Substitutions in a minibinder against a Cyanophyceae FkbM family methyltransferase

The target is an FkbM family methyltransferase from Cyanophyceae.

Target sequence: MSTSSFLYRRLSPWITCEFKLSNQKTIALKNKYEIASFKDVFCHPFYWQVFHWVKQPPNLVVDCGAHCGHFSIMADICFKSKFINSSVNYILVEPNPYLIPVINKNLQDADLDSRSYLKQGLLGAKSGSNKLWINHNNYLATGLHHNSKSKPCEIPYVNLS

Starting binder sequence: EEYLKGVAVPYGNDPTLVAEKISIKDYKRLKEVLKELLKAREEGDEEKIDKLAKELAKLMVKNGIAIIDDGFKFSFRAKESLLN

Co-folded model of the target and the binder:
Amino acid sequence: MSTSSFLYRRLSPWITCEFKLSNQKTIALKNKYEIASFKDVFCHPFYWQVFHWVKQPPNLVVDCGAHCGHFSIMADICFKSKFINSSVNYILVEPNPYLIPVINKNLQDADLDSRSYLKQGLLGAKSGSNKLWINHNNYLATGLHHNSKSKPCEIPYVNLS
Amino acid sequence: EEYLKGVAVPYGNDPTLVAEKISIKDYKRLKEVLKELLKAREEGDEEKIDKLAKELAKLMVKNGIAIIDDGFKFSFRAKESLLN
Repeated sequence: MSTSSFLYRRLSPWITCEFKLSNQKTIALKNKYEIASFKDVFCHPFYWQVFHWVKQPPNLVVDCGAHCGHFSIMADICFKSKFINSSVNYILVEPNPYLIPVINKNLQDADLDSRSYLKQGLLGAKSGSNKLWINHNNYLATGLHHNSKSKPCEIPYVNLS
Repeated sequence: EEYLKGVAVPYGNDPTLVAEKISIKDYKRLKEVLKELLKAREEGDEEKIDKLAKELAKLMVKNGIAIIDDGFKFSFRAKESLLN
């Protein structure tokens, strides 16, 4: 266990970790799992490099396996930084019901809730945390992948142009 | 009372604890607690680790101490469990 992971774990009974967003609001990171999720998304150069290749903002991002919603929040920060007046919409799919309130709170704090649709369901079984949207012009057919559940749920793509 | 400004204290190889303003007394205690916490971890003394972690948490809230980790600054606020 790394020195930083040890420190966060042993402090977590007494204090809540927070990260300040560019809009001056904060995301709360209440336990080691939320901190790990944030670090995997925000601190990993792979995600930042992938967004460098995007030449125009997409109309829609689908975050399968959204976990704490950190990927969609990072993506929106990147698109707003790279493209003036971008207004991307998000579909977040997460099967874990205990994460739904966490995602909702994080989306609200990031001022992203009005452009996001959060669905609790098995259609989010594909790992969205490991999937980045590079050049949506090459992503031809679908954004949603279903891995093991018996009944698919249709989530419409929204073209708000 | 004497204060230090712009203080950074490393913890191990990676995270750095930072304070914009901290009394010399609290700064000395912070360094001591961090050193004792490393030793308690090496010894596997879970009870001592918990006591030191609570004291560190109190110092961090009192002095607005943040952690810089991987170039990102994390802030902290007290949980109810610390306020007694």

All structures and effects on binding described here are computed, and none has been measured experimentally.

The first variant puts tyrosine in place of the binder's Arg41, in helix 1, and is predicted to be harmless. The ring preserves packing against target Phe6 and rests on Met1, whose backbone the arginine had hydrogen-bonded, so that bond appears dispensable. The starting design remains the baseline.

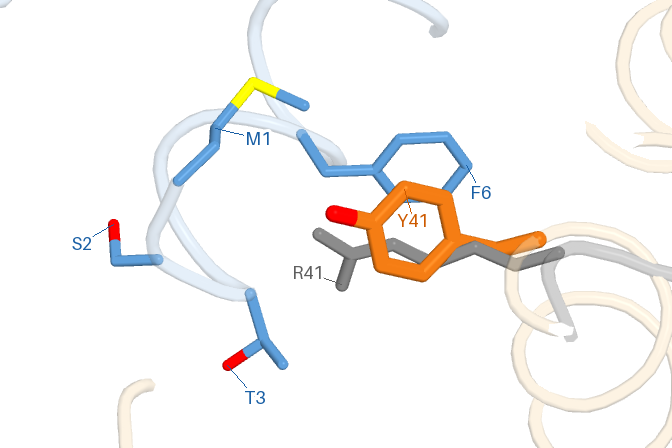
Tyrosine (orange) in place of binder Arg41 (gray), with target Met1, Thr3 and Phe6 (blue). Here and below, any dashes link polar atoms that lie close in one sampled model; the text follows the consensus of the predictions, so the two can differ.

Leucine in place of Pro15, asparagine in place of Asp70 and threonine in place of Ser75 are together predicted to strengthen binding. In strand 3, leucine reaches target Leu7 as well as Ser4, plausibly burying more nonpolar surface. The loop asparagine gives up a salt bridge to target Lys39, while threonine keeps strand 6 paired with the backbone of target Glu18. Their contributions cannot be separated, and all three enter the baseline.

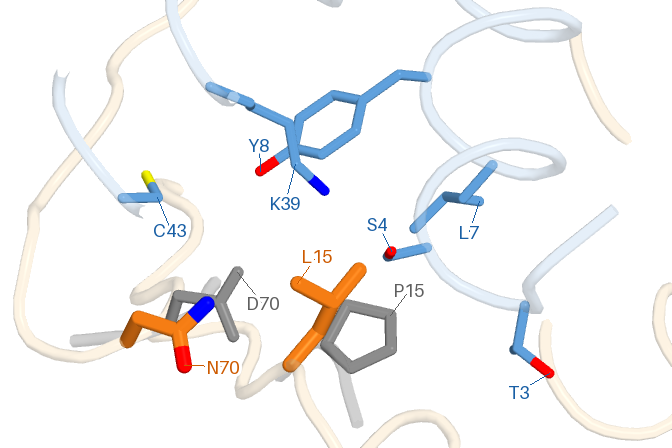
Leucine and asparagine in place of binder Pro15 and Asp70, with target Ser4, Leu7, Lys39 and Cys43.

Asparagine in place of Asp14, arginine in place of Leu38 and alanine in place of Glu46 leave predicted binding about level. The first two remove only glancing contacts. Alanine removes a salt bridge from helix 2 to target Arg10, perhaps tolerated because binder Asp50 supplies another. Binder Arg41 also gains a hydrogen bond to target Thr3. The baseline stands.

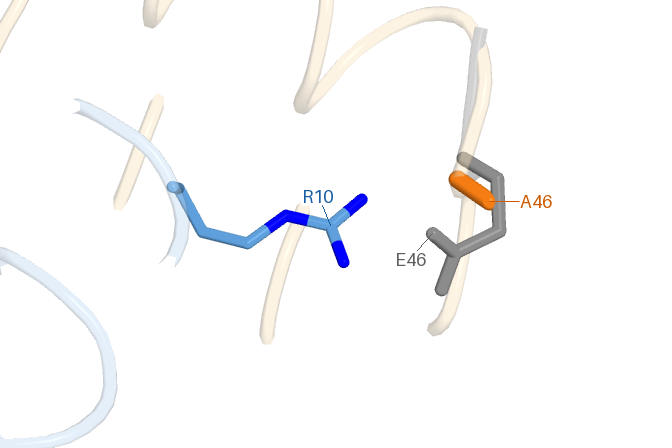
Alanine in place of binder Glu46, with target Arg10.

Leucine in place of Ala53, in helix 2, is predicted to be neutral and is not kept. Alanine touches only target Arg10, whereas leucine also meets Phe6, Leu11 and Trp14. Losses elsewhere may offset this: binder Arg41 no longer hydrogen-bonds to target Met1, and binder Ile49 leaves target Arg10.

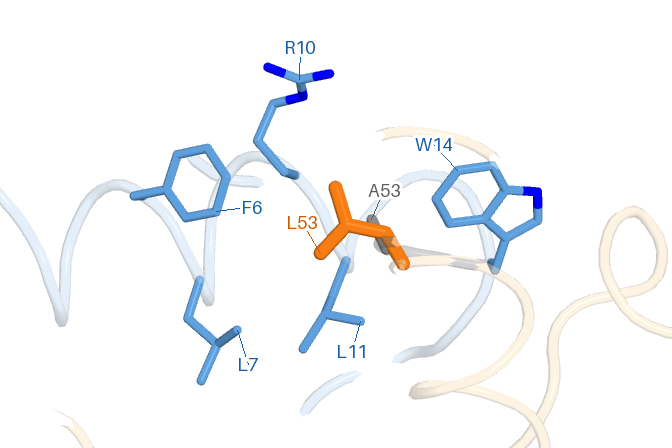
Leucine in place of binder Ala53, with target Phe6, Arg10, Leu11 and Trp14.

With glutamate in place of Ile49, in the same helix, the variant is a comparable predicted binder. Glutamate still lies against target Phe6 and Arg10 and forms a salt bridge with the latter, but binder Glu46 loses its own. One charge pair seems simply to replace another, and the baseline is unchanged.

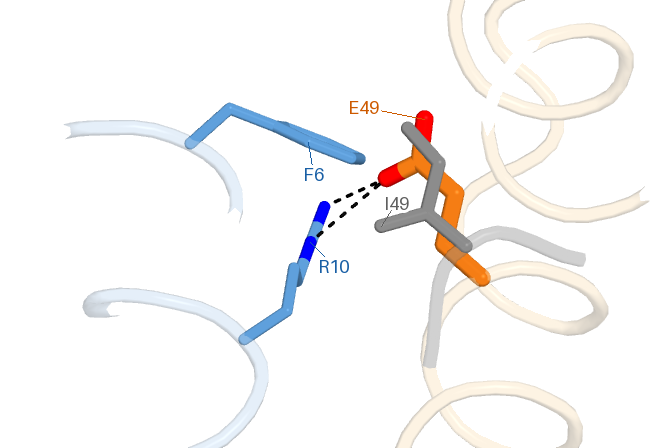
Glutamate in place of binder Ile49, with target Phe6 and Arg10.

Histidine in place of Tyr11 and methionine in place of Phe76 are predicted to be harmless, and neither is adopted. The smaller ring in strand 2 only grazes target Thr3 and Leu7, while the flexible, nonpolar methionine maintains strand 6's contacts with target Ile15 and Cys17. Other binder residues lose packing against these last two, so the contacts do not readily explain the tolerance.

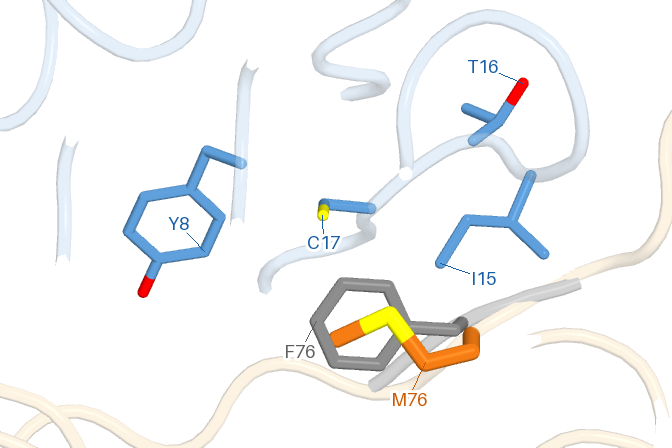
Methionine in place of binder Phe76, with target Tyr8, Ile15 and Cys17.

A variant with lysine in place of Glu46, proline in place of Ala57 and lysine in place of Met60 is a far poorer predicted binder and is discarded. It cannot be placed reliably on the target, so any explanation rests on the former contacts. Proline may distort helix 2 where alanine met target Trp14 and Ile15. Lysine at 60 would bring charge to target Leu11 and Ile15, and lysine at 46 could repel target Arg10.

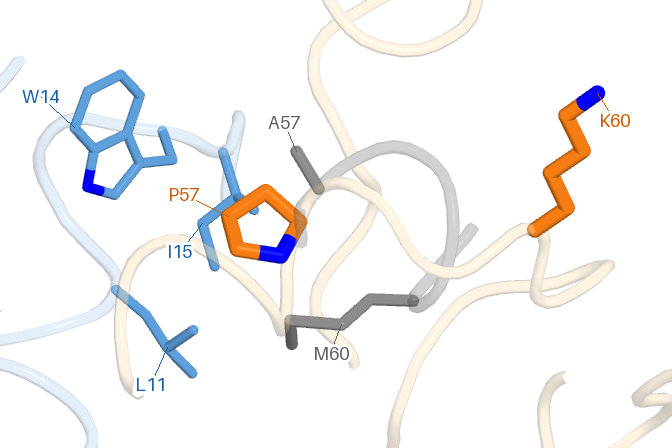
Proline and lysine in place of binder Ala57 and Met60, with target Leu11, Trp14 and Ile15.

Asparagine in place of Phe74 and tyrosine in place of Arg77, both in strand 6, are predicted to weaken binding greatly. In the baseline, which is retained, phenylalanine sits among target Cys17, Phe19, Leu29, Phe38 and Cys43, a hydrophobic patch probably ill suited to a small polar amide. Arginine pairs with the backbone of target Thr16 and makes a salt bridge to Glu18, which tyrosine cannot reproduce. The variant yields no trustworthy complex, and either substitution could be responsible.

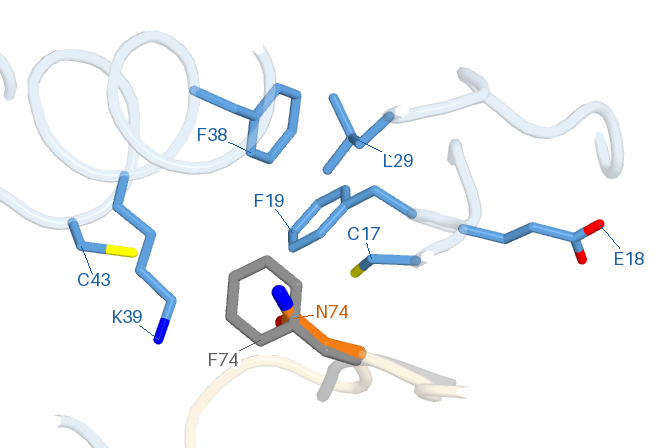
Asparagine in place of binder Phe74, with target Cys17, Phe19, Leu29, Phe38 and Cys43.

Leucine in place of Asp14 and tryptophan in place of Ser81, both in loops, make little predicted difference. Leucine finds no lasting partner. Tryptophan, like serine, hydrogen-bonds to the backbone of target Pro13 and touches Trp14, so its bulk appears to add little. Neither is carried forward.

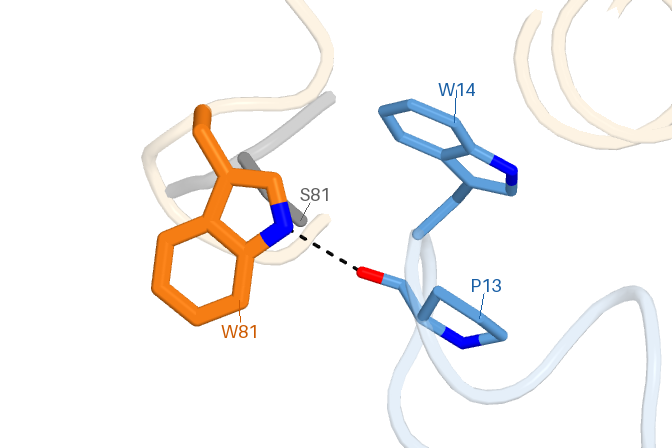
Tryptophan in place of binder Ser81, with target Pro13 and Trp14.

Combining tyrosine in place of Arg41, valine in place of Asp69 and leucine in place of Phe76 is predicted to be harmful, leaving the baseline as it is. In strand 5, valine trades a hydrogen bond to target Tyr8 and a salt bridge to Lys39 for contact with Cys43. Binder positions 57, 60 and 76 all lose touch with target Ile15, although binder Asp14 gains hydrogen bonds to target Ser2 and Ser4. Since the tyrosine alone is neutral, the other two substitutions are likelier causes.

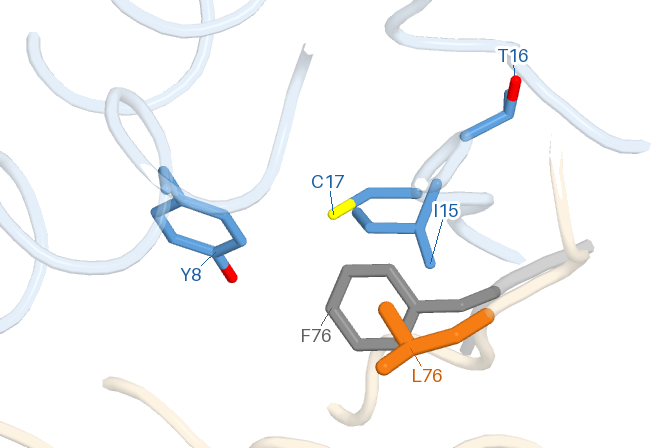
Leucine in place of binder Phe76, with target Tyr8, Ile15 and Cys17.

Phenylalanine in place of Tyr11 and serine in place of Glu32 give an equivalent predicted binder and are not retained. The ring still covers target Thr3 and Leu7, suggesting that the hydroxyl is unnecessary. Binder position 32, in helix 1, makes no consistent contact in either form.

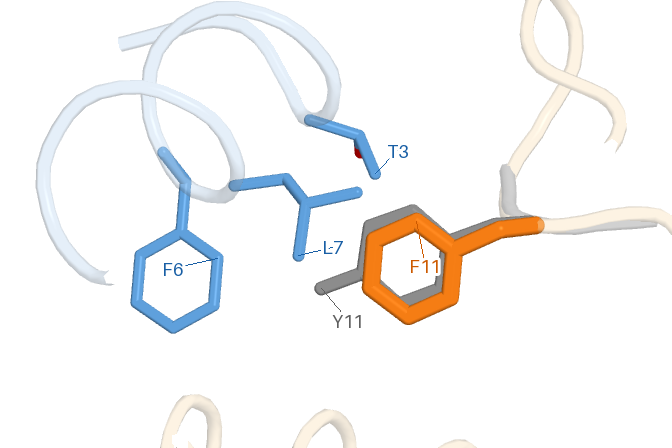
Phenylalanine in place of binder Tyr11, with target Thr3, Phe6 and Leu7.

Methionine in place of Lys54, in helix 2, is predicted to be harmless, and the baseline holds. Both side chains lie against target Trp14, so the contact probably depends on a long carbon chain more than on charge.

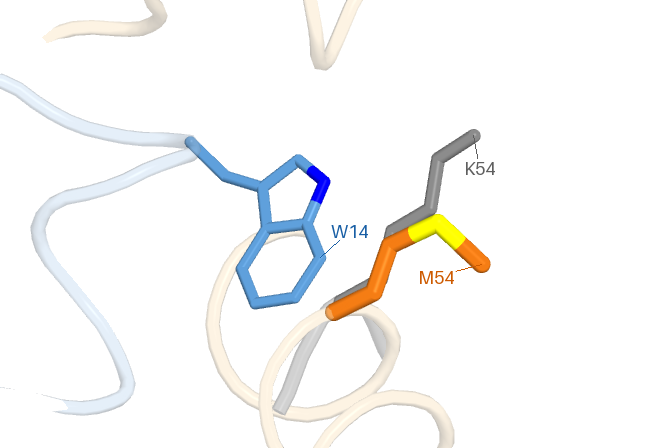
Methionine in place of binder Lys54, with target Trp14.

Valine in place of Asp69, lysine in place of Leu82 and glutamate in place of Leu83 are predicted to weaken binding and are dropped. Valine touches target Tyr8 and Cys43 but again forfeits the polar bonds to Tyr8 and Lys39. In the binder's terminal loop, positions 81 and 82 part from target Trp14, while 83 remains unengaged. The two valine variants suggest that an acid matters at 69, though neither isolates it.

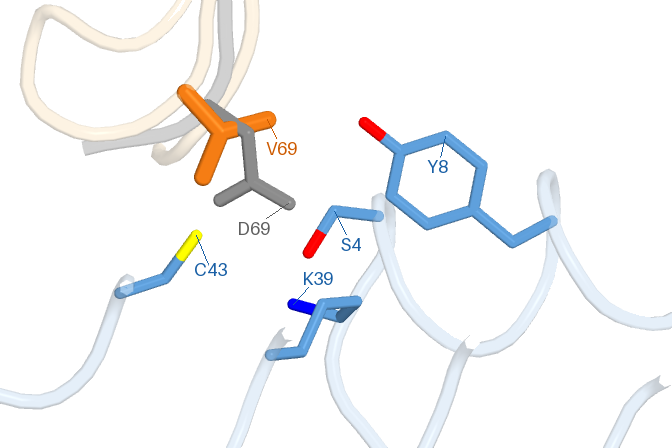
Valine in place of binder Asp69, with target Tyr8, Lys39 and Cys43.

Valine in place of Ala57 and glutamate in place of Asp69 are predicted to be helpful, and both join the baseline. Valine adds target Leu11 to alanine's contacts with Trp14 and Ile15, perhaps filling this nonpolar surface better. The longer acid keeps the salt bridge to target Lys39 and shifts its hydrogen bond from Tyr8 to Ser4. The gain belongs to the pair, and comes despite binder Met60 leaving target Ile15 and binder Ser81 leaving target Trp14.

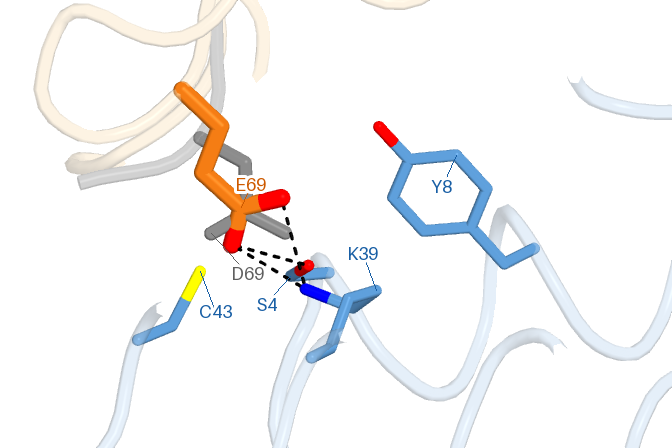
Glutamate in place of binder Asp69, with target Ser4, Tyr8 and Lys39.

Leucine in place of Phe72, in strand 6, gives a better predicted binder and is kept. Leucine stays against target Phe19 and Phe42 but lacks the ring's contact with Trp48. A smaller hydrophobic side chain may fit more comfortably, although the contacts alone do not account for the gain.

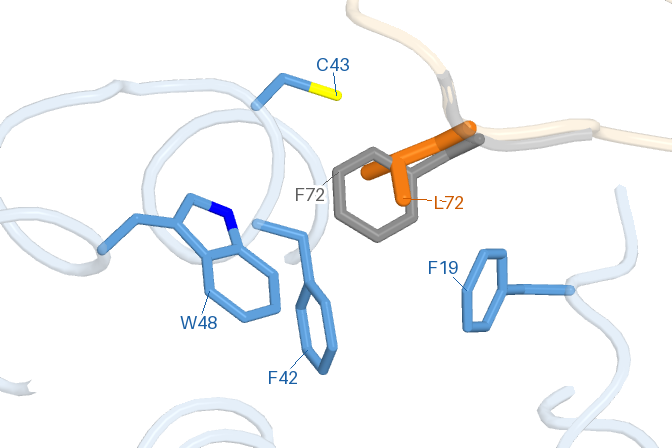
Leucine in place of binder Phe72, with target Phe19, Phe42 and Trp48.

This variant is the best overall and a far better predicted binder than the starting design. It carries Leu15, Val57, Glu69, Asn70, Leu72 and Thr75. In its confidently modeled interface, Glu69 hydrogen-bonds to both Ser4 and Tyr8 of the target, and Asn70 to the backbone of target Cys43.

Final binder sequence: EEYLKGVAVPYGNDLTLVAEKISIKDYKRLKEVLKELLKAREEGDEEKIDKLAKELVKLMVKNGIAIIENGLKFTFRAKESLLN

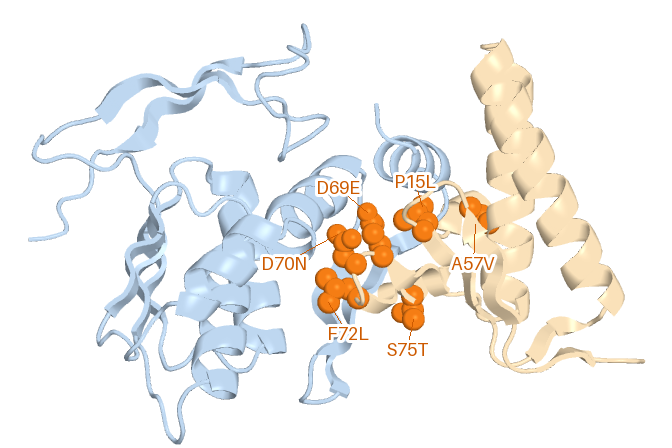
The final complex, with the target pale blue, the binder pale orange and the substituted side chains as orange spheres.

The predictions favor a binder that pairs a strand with the target backbone at Thr16 and Glu18 and covers the neighboring hydrophobic surface, here with its own Leu72, Phe74 and Phe76. They also favor nonpolar side chains along the target stretch from Phe6 to Ile15, supplied by binder Leu15, Val57 and Met60, with Leu82 against target Trp14. The preferred design places an acid at binder position 69 opposite target Lys39, arginine at 77 opposite target Glu18, and acids near target Arg10. Binder positions 11, 41, 49, 53, 54 and 81 tolerate the replacements tried, without benefit. The changes to avoid, each seen only in combination, are proline or lysine on the contact face of helix 2, a polar residue at 74, loss of charge at 69 or 77, lysine at 82 and possibly leucine at 76.